# Tuning a minibinder against an Mrr-like domain protein

The target is a Lactobacillales protein containing a restriction system Mrr-like N-terminal domain: MIDYKTLRQDKNGIPVRQMYYGIVLKVAIKEKESWTKPNLIDKLKKEVPLPPDLSTFKNPKSKHTIEYLHIDNAIHDLMFRGEAIKHSDRQHYVITDIGKKYIKKMVFILLSMVQSNHK

The starting design is a 65-residue minibinder: MSLTRDQLRLLLAAGGLTKRSRREVEAWVDRVGDPSDEQLAEKAREVAKSESPEFARSFAALLAL

Predicted complex (target, then binder):
Amino acid sequence: MIDYKTLRQDKNGIPVRQMYYGIVLKVAIKEKESWTKPNLIDKLKKEVPLPPDLSTFKNPKSKHTIEYLHIDNAIHDLMFRGEAIKHSDRQHYVITDIGKKYIKKMVFILLSMVQSNHK
Amino acid sequence: MSLTRDQLRLLLAAGGLTKRSRREVEAWVDRVGDPSDEQLAEKAREVAKSESPEFARSFAALLAL
């Protein structure tokens, strides 16, 4: 479980799309074979719980909450720009070998950044 | 490394770097041509000095689980 206050936030206090990239991949890699988008989003909401005023927030004309849109956009970016996620069938998704390599590179880079900041 | 430009951008964003810092790393990658993972990590560390340590620590804690 991640404290959303440690993540970079948009103007409404909701984590920006980019903060979900690594979290989506981390959750996706723990799935056994494949997953559906609704199930992944539900798990993401449990990993980064928002207080009710943020988790229900939406623009008046929008069909979806801002939280949902940020997560959905992060999944879309990982699939179509990153090639880190792909469809395994009409309803299901899997992490790709590129997605698995992203996690290794992110861990390596993030550890380097943390070590630098302890000086 | 063999990442596309979009893949590099997503990796740097997932690491918590701001747009300005990501652009700096991308420009450096263009100058170097094909940096190793170690070179990329060192450059990202250099530009991250102005970033919030809470963001980097949050991702490191998540990925260590």
């Amino acid at each position: 479980m991640i404290d959303y206050k440690t993540l970079r936030q948009d103007k409404n206090g909701i984590p920006v799309r980019q903060m979900y990239y690594g979290i989506v991949l981390k959750v996706a890699i723990k799935e056994k074979e494949s997953w559906t988008k609704p199930n992944l989003i539900d798990k993401l909401k449990k990993e980064v719980p928002l207080p009710p005023d943020l988790s229900t927030f939406k623009n008046p004309k929008s069909k979806h909450t801002i939280e949902y849109l940020h997560i959905d956009n992060a999944i879309h970016d990982l699939m179509f720009r990153g090639e880190a996620i792909k469809h395994s069938d009409r309803q299901h998704y899997v992490i790709t070998d590129i997605g698995k390599k992203y996690i290794k590179k992110m861990v390596f880079i993030l550890l380097s950044m943390v070590q630098s900041n302890h000086k | 490394m063999s990442l596309t430009r979009d893949q590099l951008r997503l990796l740097l964003a997932a690491g918590g770097l701001t747009k300005r810092s990501r652009r700096e790393v991308e420009a450096w990658v263009d100058r170097v041509g094909d940096p190793s993972d170690e070179q990329l990590a060192e450059k990202a560390r250099e530009v991250a000095k102005s970033e919030s340590p809470e963001f980097a620590r949050s991702f490191a804690a998540l990925l260590a689980l």

The site is mostly helical. The binder's first helix lies against target Tyr21, Arg81, Tyr102 and Met106, its third follows the target from Lys105 to Ser116, and its fourth reaches target Ile23, Lys26 and Leu110. Every structure and binding effect here is a computed prediction, not a measurement. Each mutant is built on the best design so far, called the baseline, and compared with it.

1. Which way does predicted affinity move with F55N? It stays about level, and the baseline is unchanged. Binder Phe55, on helix 4, has no steady partner on the target, and asparagine only grazes target Arg8. The hydrogen bond from the binder's Leu63 backbone to target Lys26 disappears at no evident cost.

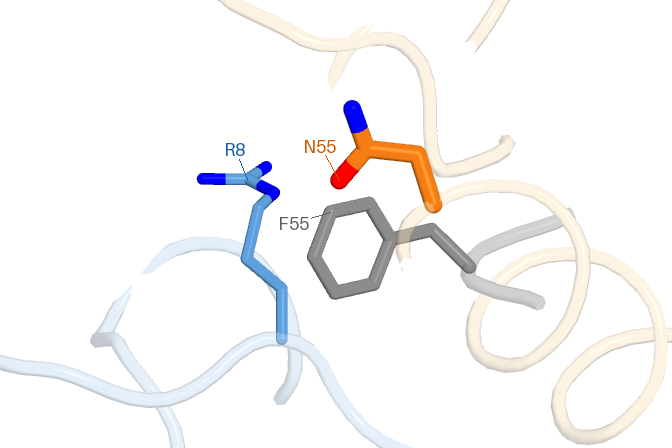
F55N near target Arg8, with the old binder laid onto the new pose; in close-ups the old side chain is gray, the new one orange and target residues blue. In every panel, a dashed line is a polar contact in that particular model; some don't hold up in repeat predictions, and the text doesn't count them.

2. Would Q7L/D37A/E54R/A60L be expected to bind less well than the baseline? Yes, far less well, so it is dropped. Binder Gln7 loses the amide that hydrogen-bonds to the backbone of target Gly82, and Asp37 loses the charge that pairs with target Lys105. Binder Glu54 and Ala60 only brush the target beforehand. The mutant cannot be placed reliably, so its new contacts are unknown, and no single substitution can take the blame.

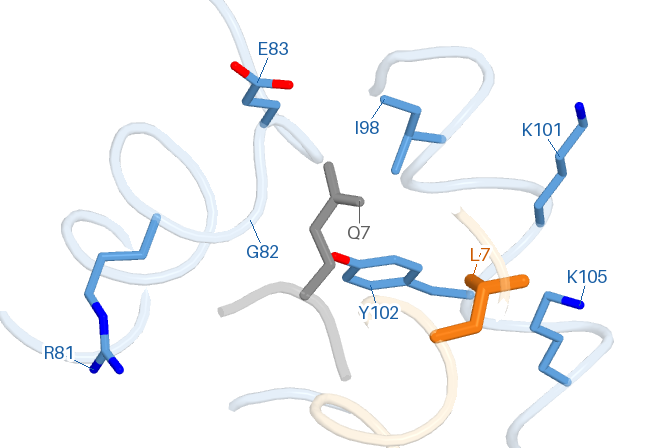
Q7L, laid onto the earlier design's pose, near target Arg81, Gly82, Glu83 and Tyr102.

3. If D6Q were made, would the binder lose grip? No, its predicted grip is about the same, and Asp6 stays. On helix 1, this aspartate forms a salt bridge with target Arg81. Glutamine rests against the same arginine and hydrogen-bonds to it, so a neutral polar partner seems to serve equally well.

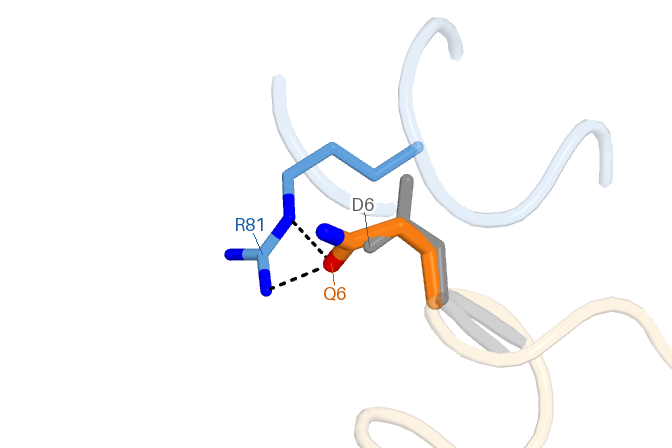
D6Q beside target Arg81.

4. Does predicted binding rise after A13E? No, it stays flat, and the baseline stands. Binder Ala13, on helix 1, sits against target Gln18 and Tyr21. Glutamate keeps those contacts and adds a hydrogen bond to Tyr21 and a salt bridge to target Arg81. However, binder Asp6 loses its own bridge to Arg81, and binder Leu63 its hydrogen bond to target Lys26, so gains and losses may cancel.

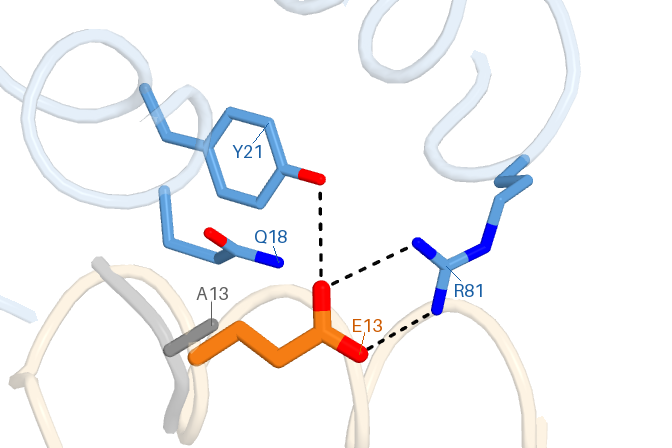
A13E with target Gln18, Tyr21 and Arg81.

5. In which direction does L40A take the computed affinity? Downward, so Leu40 stays. This helix 3 leucine leans on target Ile109, and the alanine mutant has no dependable pose. Alanine's short side chain probably leaves a gap in the hydrophobic packing, though it could also unsettle the binder's own fold.

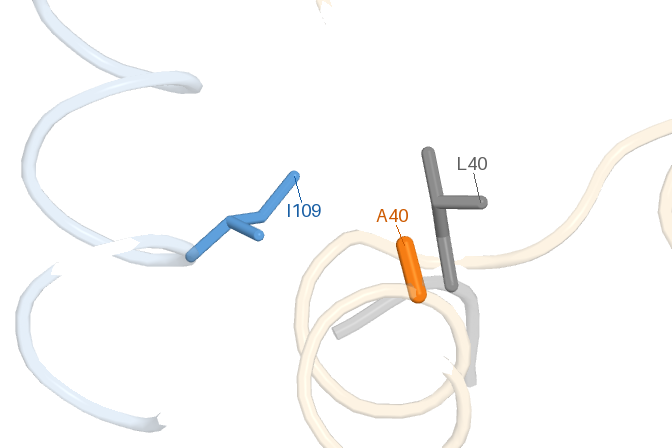
L40A beside target Ile109.

6. Would D6N/S50G/S58A/F59R bind less well than the baseline? No, it is predicted to bind far better and becomes the new baseline. On helix 4, Arg59 keeps phenylalanine's contact with target Leu110 and also reaches Met113, plausibly using its long hydrocarbon stem. Binder Ala58 settles against target Thr6, which serine only skims. Binder Asn6 touches target Arg81 without the salt bridge, and position 50 has no steady contact either way. Elsewhere, binder Arg45 gains target Met113 and Leu63 gains target Val114, while Leu62 loses its backbone hydrogen bond to target Lys26. The credit belongs to the set as a whole.

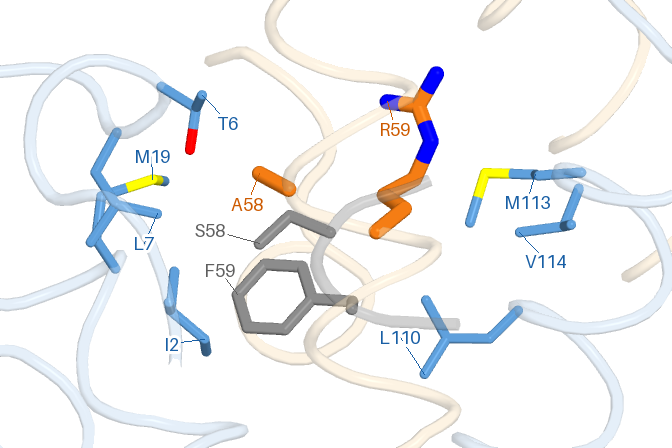
F59R and S58A near target Thr6, Leu7, Leu110, Met113 and Val114.

7. Would making F55Q loosen the binder's grip? No, the modelled grip tightens, and Gln55 joins the baseline. Binder Phe55 now brushes target Thr6 and Arg8, whereas glutamine makes no lasting contact, and binder Leu62 slips off target Lys26. The contacts do not explain the gain, especially as the similar asparagine makes no difference in the starting design.

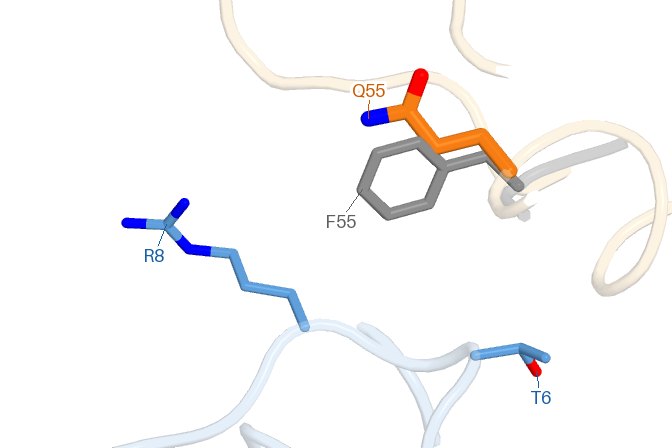
F55Q with target Thr6 and Arg8.

8. Does computed binding go up with S21N? No, it falls, and Ser21 is retained. Neither serine nor asparagine at this helix 2 position touches the target steadily, and binder Leu62 actually regains contact with target Lys26. The interface offers no clear reason for the loss.

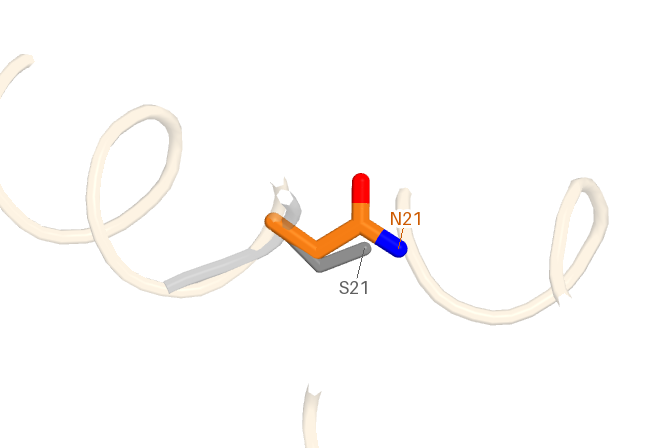
S21N, with no target residue close enough to be drawn.

9. Which way does G15V move the predicted affinity? Upward, and Val15 is carried forward. Binder Gly15, on helix 1, scarcely reaches target Met106, Leu110 and Met113. Valine nestles against all of them and Ile109 too. Filling this hydrophobic space probably outweighs the contacts lost between binder Ala14 and target Met106, and between binder Met1 and target Lys105.

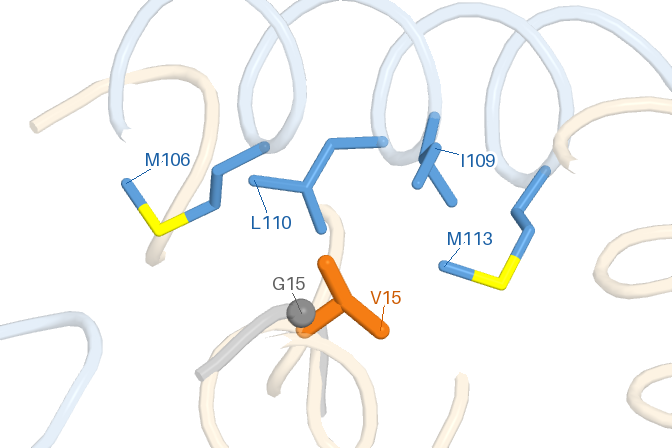
G15V among target Met106, Ile109, Leu110 and Met113.

10. Would the E54Y mutant bind more weakly than the baseline? No, it is expected to bind about as well, and Glu54 stays. This helix 4 glutamate just grazes target Thr6, and tyrosine only skims Lys5 and Thr6. The ring apparently finds little to bury itself against at the edge of the site.

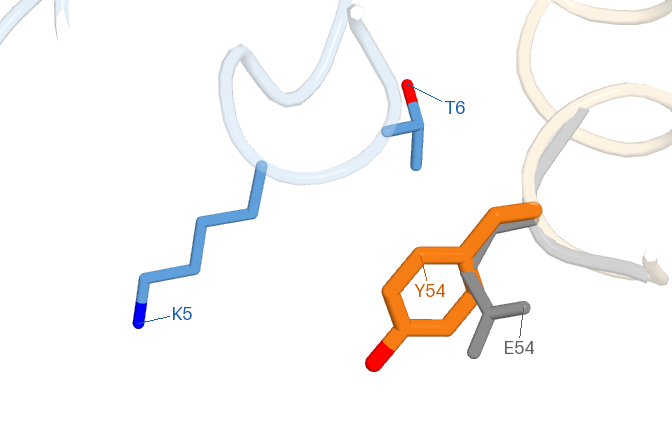
E54Y near target Lys5 and Thr6.

11. If L65D were made, would the binder lose its hold? Yes, its predicted hold loosens greatly, so the baseline stands. Leu65, the binder's last residue, lies against target Ile23, Lys26 and Glu47, while its backbone hydrogen-bonds to Lys30. Aspartate trades these for a backbone-to-backbone hydrogen bond with target Met1, and nearby binder Ala58 and Leu62 also lose contacts. A short, charged side chain seems a poor match for a surface offering isoleucine and the hydrocarbon part of lysine, with a glutamate alongside.

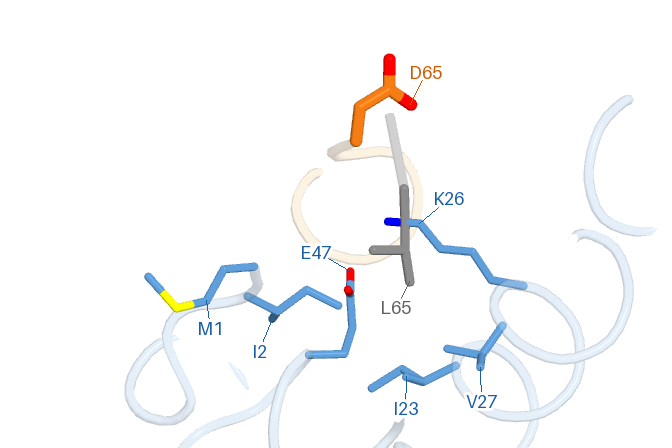
L65D with target Met1, Ile23, Lys26 and Glu47.

12. Does modelled binding rise after N6D? No, it stays flat, and Asn6 remains. In this baseline the asparagine hardly touches target Arg81, and restoring aspartate brings back close contact and the salt bridge. That pairing appears to be worth little, perhaps because water competes for both charges. The result also suggests that D6N is not what drives the gain in mutant 6.

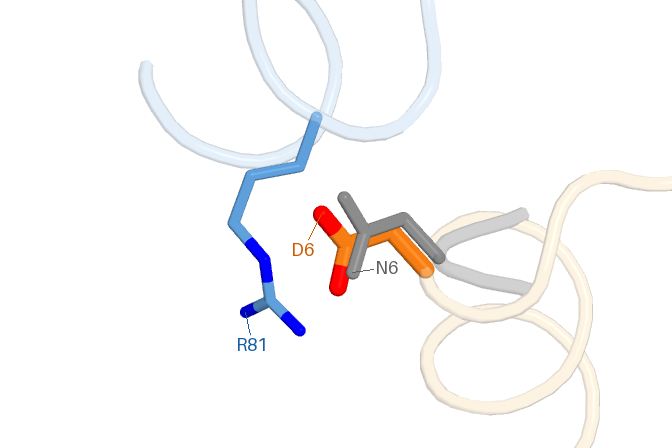
N6D beside target Arg81.

13. Where does predicted affinity go with E54Q? Essentially nowhere, so the baseline keeps Glu54. Glutamate makes glancing contact with target Thr6, and glutamine does the same with Lys5 and Thr6. Together with the tyrosine mutant, this suggests that the negative charge here matters little.

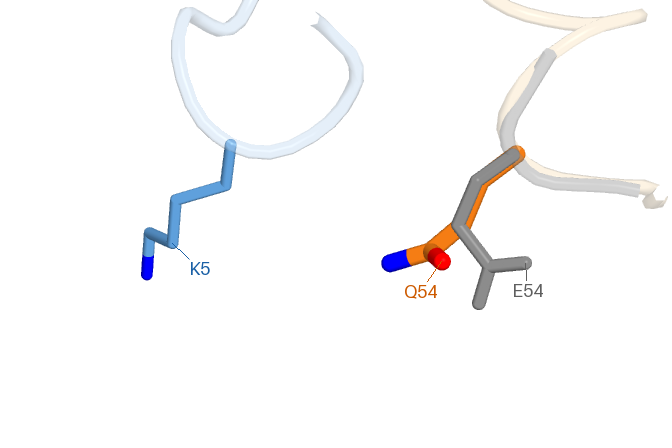
E54Q near target Lys5.

14. Would L11I/V15Q/A61V/L65I bind less well than the baseline? Yes, it is predicted to bind far less well and is set aside. Binder Leu11 touches target Tyr102, Lys105, Met106 and Ile109, but isoleucine keeps only Tyr102. Binder Gln15 retains valine's contacts and hydrogen-bonds to the backbone of target Leu110, yet puts a polar amide in a greasy patch. Binder Val61 adds target Thr6 to its Ile2 contact, while Ile65 gains target Ile2 but loses Glu47 and the bond to Lys30. Poorer packing and buried polarity are both plausible causes, and this mutant cannot separate them.

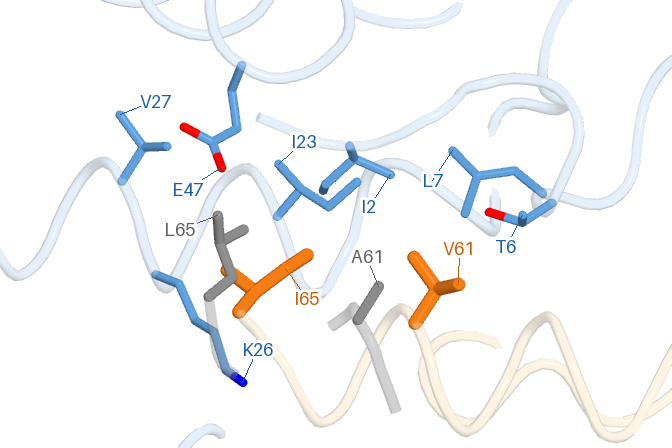
L65I and A61V near target Ile2, Thr6, Ile23, Lys26 and Glu47.

15. Would the binder lose grip if A14L were made? Yes, its computed grip loosens sharply, and Ala14 stays. This helix 1 alanine rests on target Tyr21, and leucine also reaches Leu25, Tyr102 and Met106. But binder Leu10 leaves target Asp77 and Arg81 for Leu78, and binder Ala13 loses target Gln18. The larger side chain probably shifts the helix out of its seat, a reminder that extra contacts need not mean a better fit.

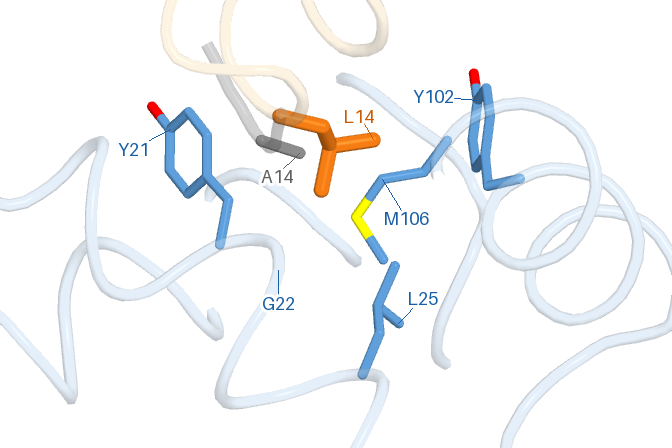
A14L among target Tyr21, Gly22, Leu25, Tyr102 and Met106.

16. Does Q7R raise predicted binding? No, it holds about level, and Gln7 is kept. On helix 1, glutamine hydrogen-bonds to the backbone of target Gly82. Arginine exchanges that bond for a salt bridge with target Glu83 and contact with Ile98, while still engaging Tyr102. One polar arrangement seems to compensate for the other.

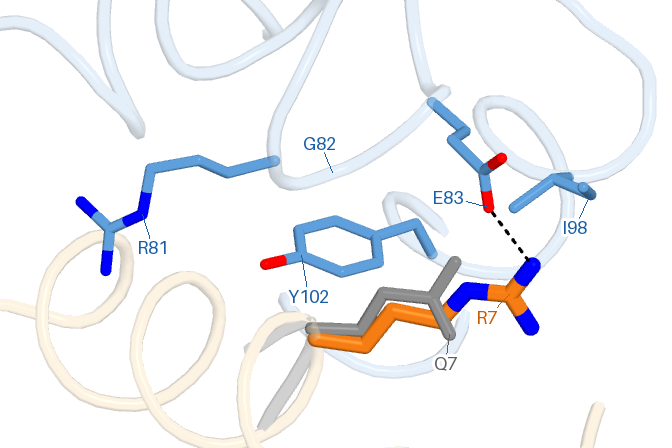
Q7R with target Gly82, Glu83, Ile98 and Tyr102.

17. Which direction does modelled affinity take with R9D/A14L/R45T/L65Q? Steeply downward, leaving the baseline in place. Binder Asp9 forms a salt bridge with target Arg81, where Arg9 has no steady contact. Binder Thr45 hydrogen-bonds to target Ser112 and keeps Met113, but lacks arginine's reach to Ser116. Binder Gln65 touches target Ile2 and Lys26 but gives up Ile23, Glu47 and Lys30. Binder Leu14 again extends to target Leu25, Tyr102 and Met106. Since A14L is very damaging alone, it may be enough to explain the drop, though the others could contribute.

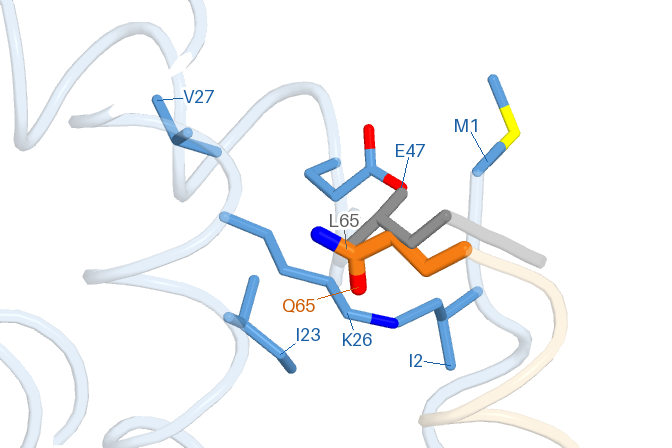
L65Q near target Ile2, Ile23, Lys26 and Glu47.

The best design carries D6N/G15V/S50G/F55Q/S58A/F59R and is predicted to bind far better than the start, with a confidently modelled interface: MSLTRNQLRLLLAAVGLTKRSRREVEAWVDRVGDPSDEQLAEKAREVAKGESPEQARARAALLAL

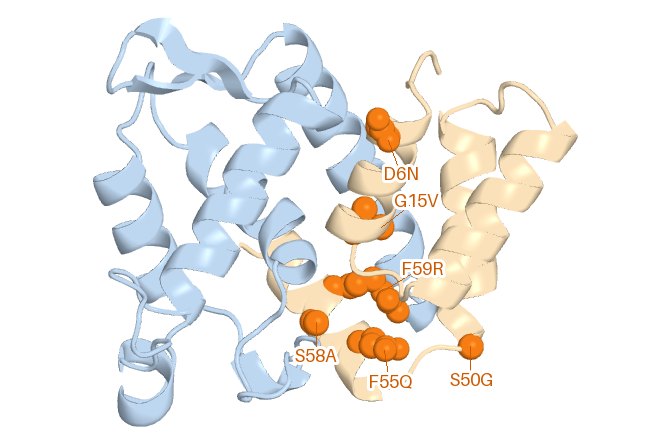
The whole final complex, with the target pale blue, the binder pale orange and side chains that differ from the start as orange spheres.

What does this target want from a binder? The predictions favor well-fitted hydrophobic cover over target Met106, Ile109, Leu110 and Met113. The clearest evidence is that valine beats glycine at binder position 15 and leucine beats alanine at 40. Binder Leu11 and Arg59 share that surface, though both are tested only alongside other substitutions. The predictions also favor a small alanine at binder position 14, against target Tyr21, and leucine at 65, against target Ile23 and Lys26.

Polar positions allow more freedom. Binder position 6 accepts aspartate, asparagine or glutamine, 7 accepts glutamine or arginine, and 54 accepts glutamate, glutamine or tyrosine. Binder Gln55 and Ser21 are preferred for reasons the contacts do not reveal.

The predictions argue against bulk at binder position 14, trimming 40 and putting aspartate at 65. They also give little reason to chase salt bridges, since adding one at 6, 7 or 13 leaves computed binding about where it is.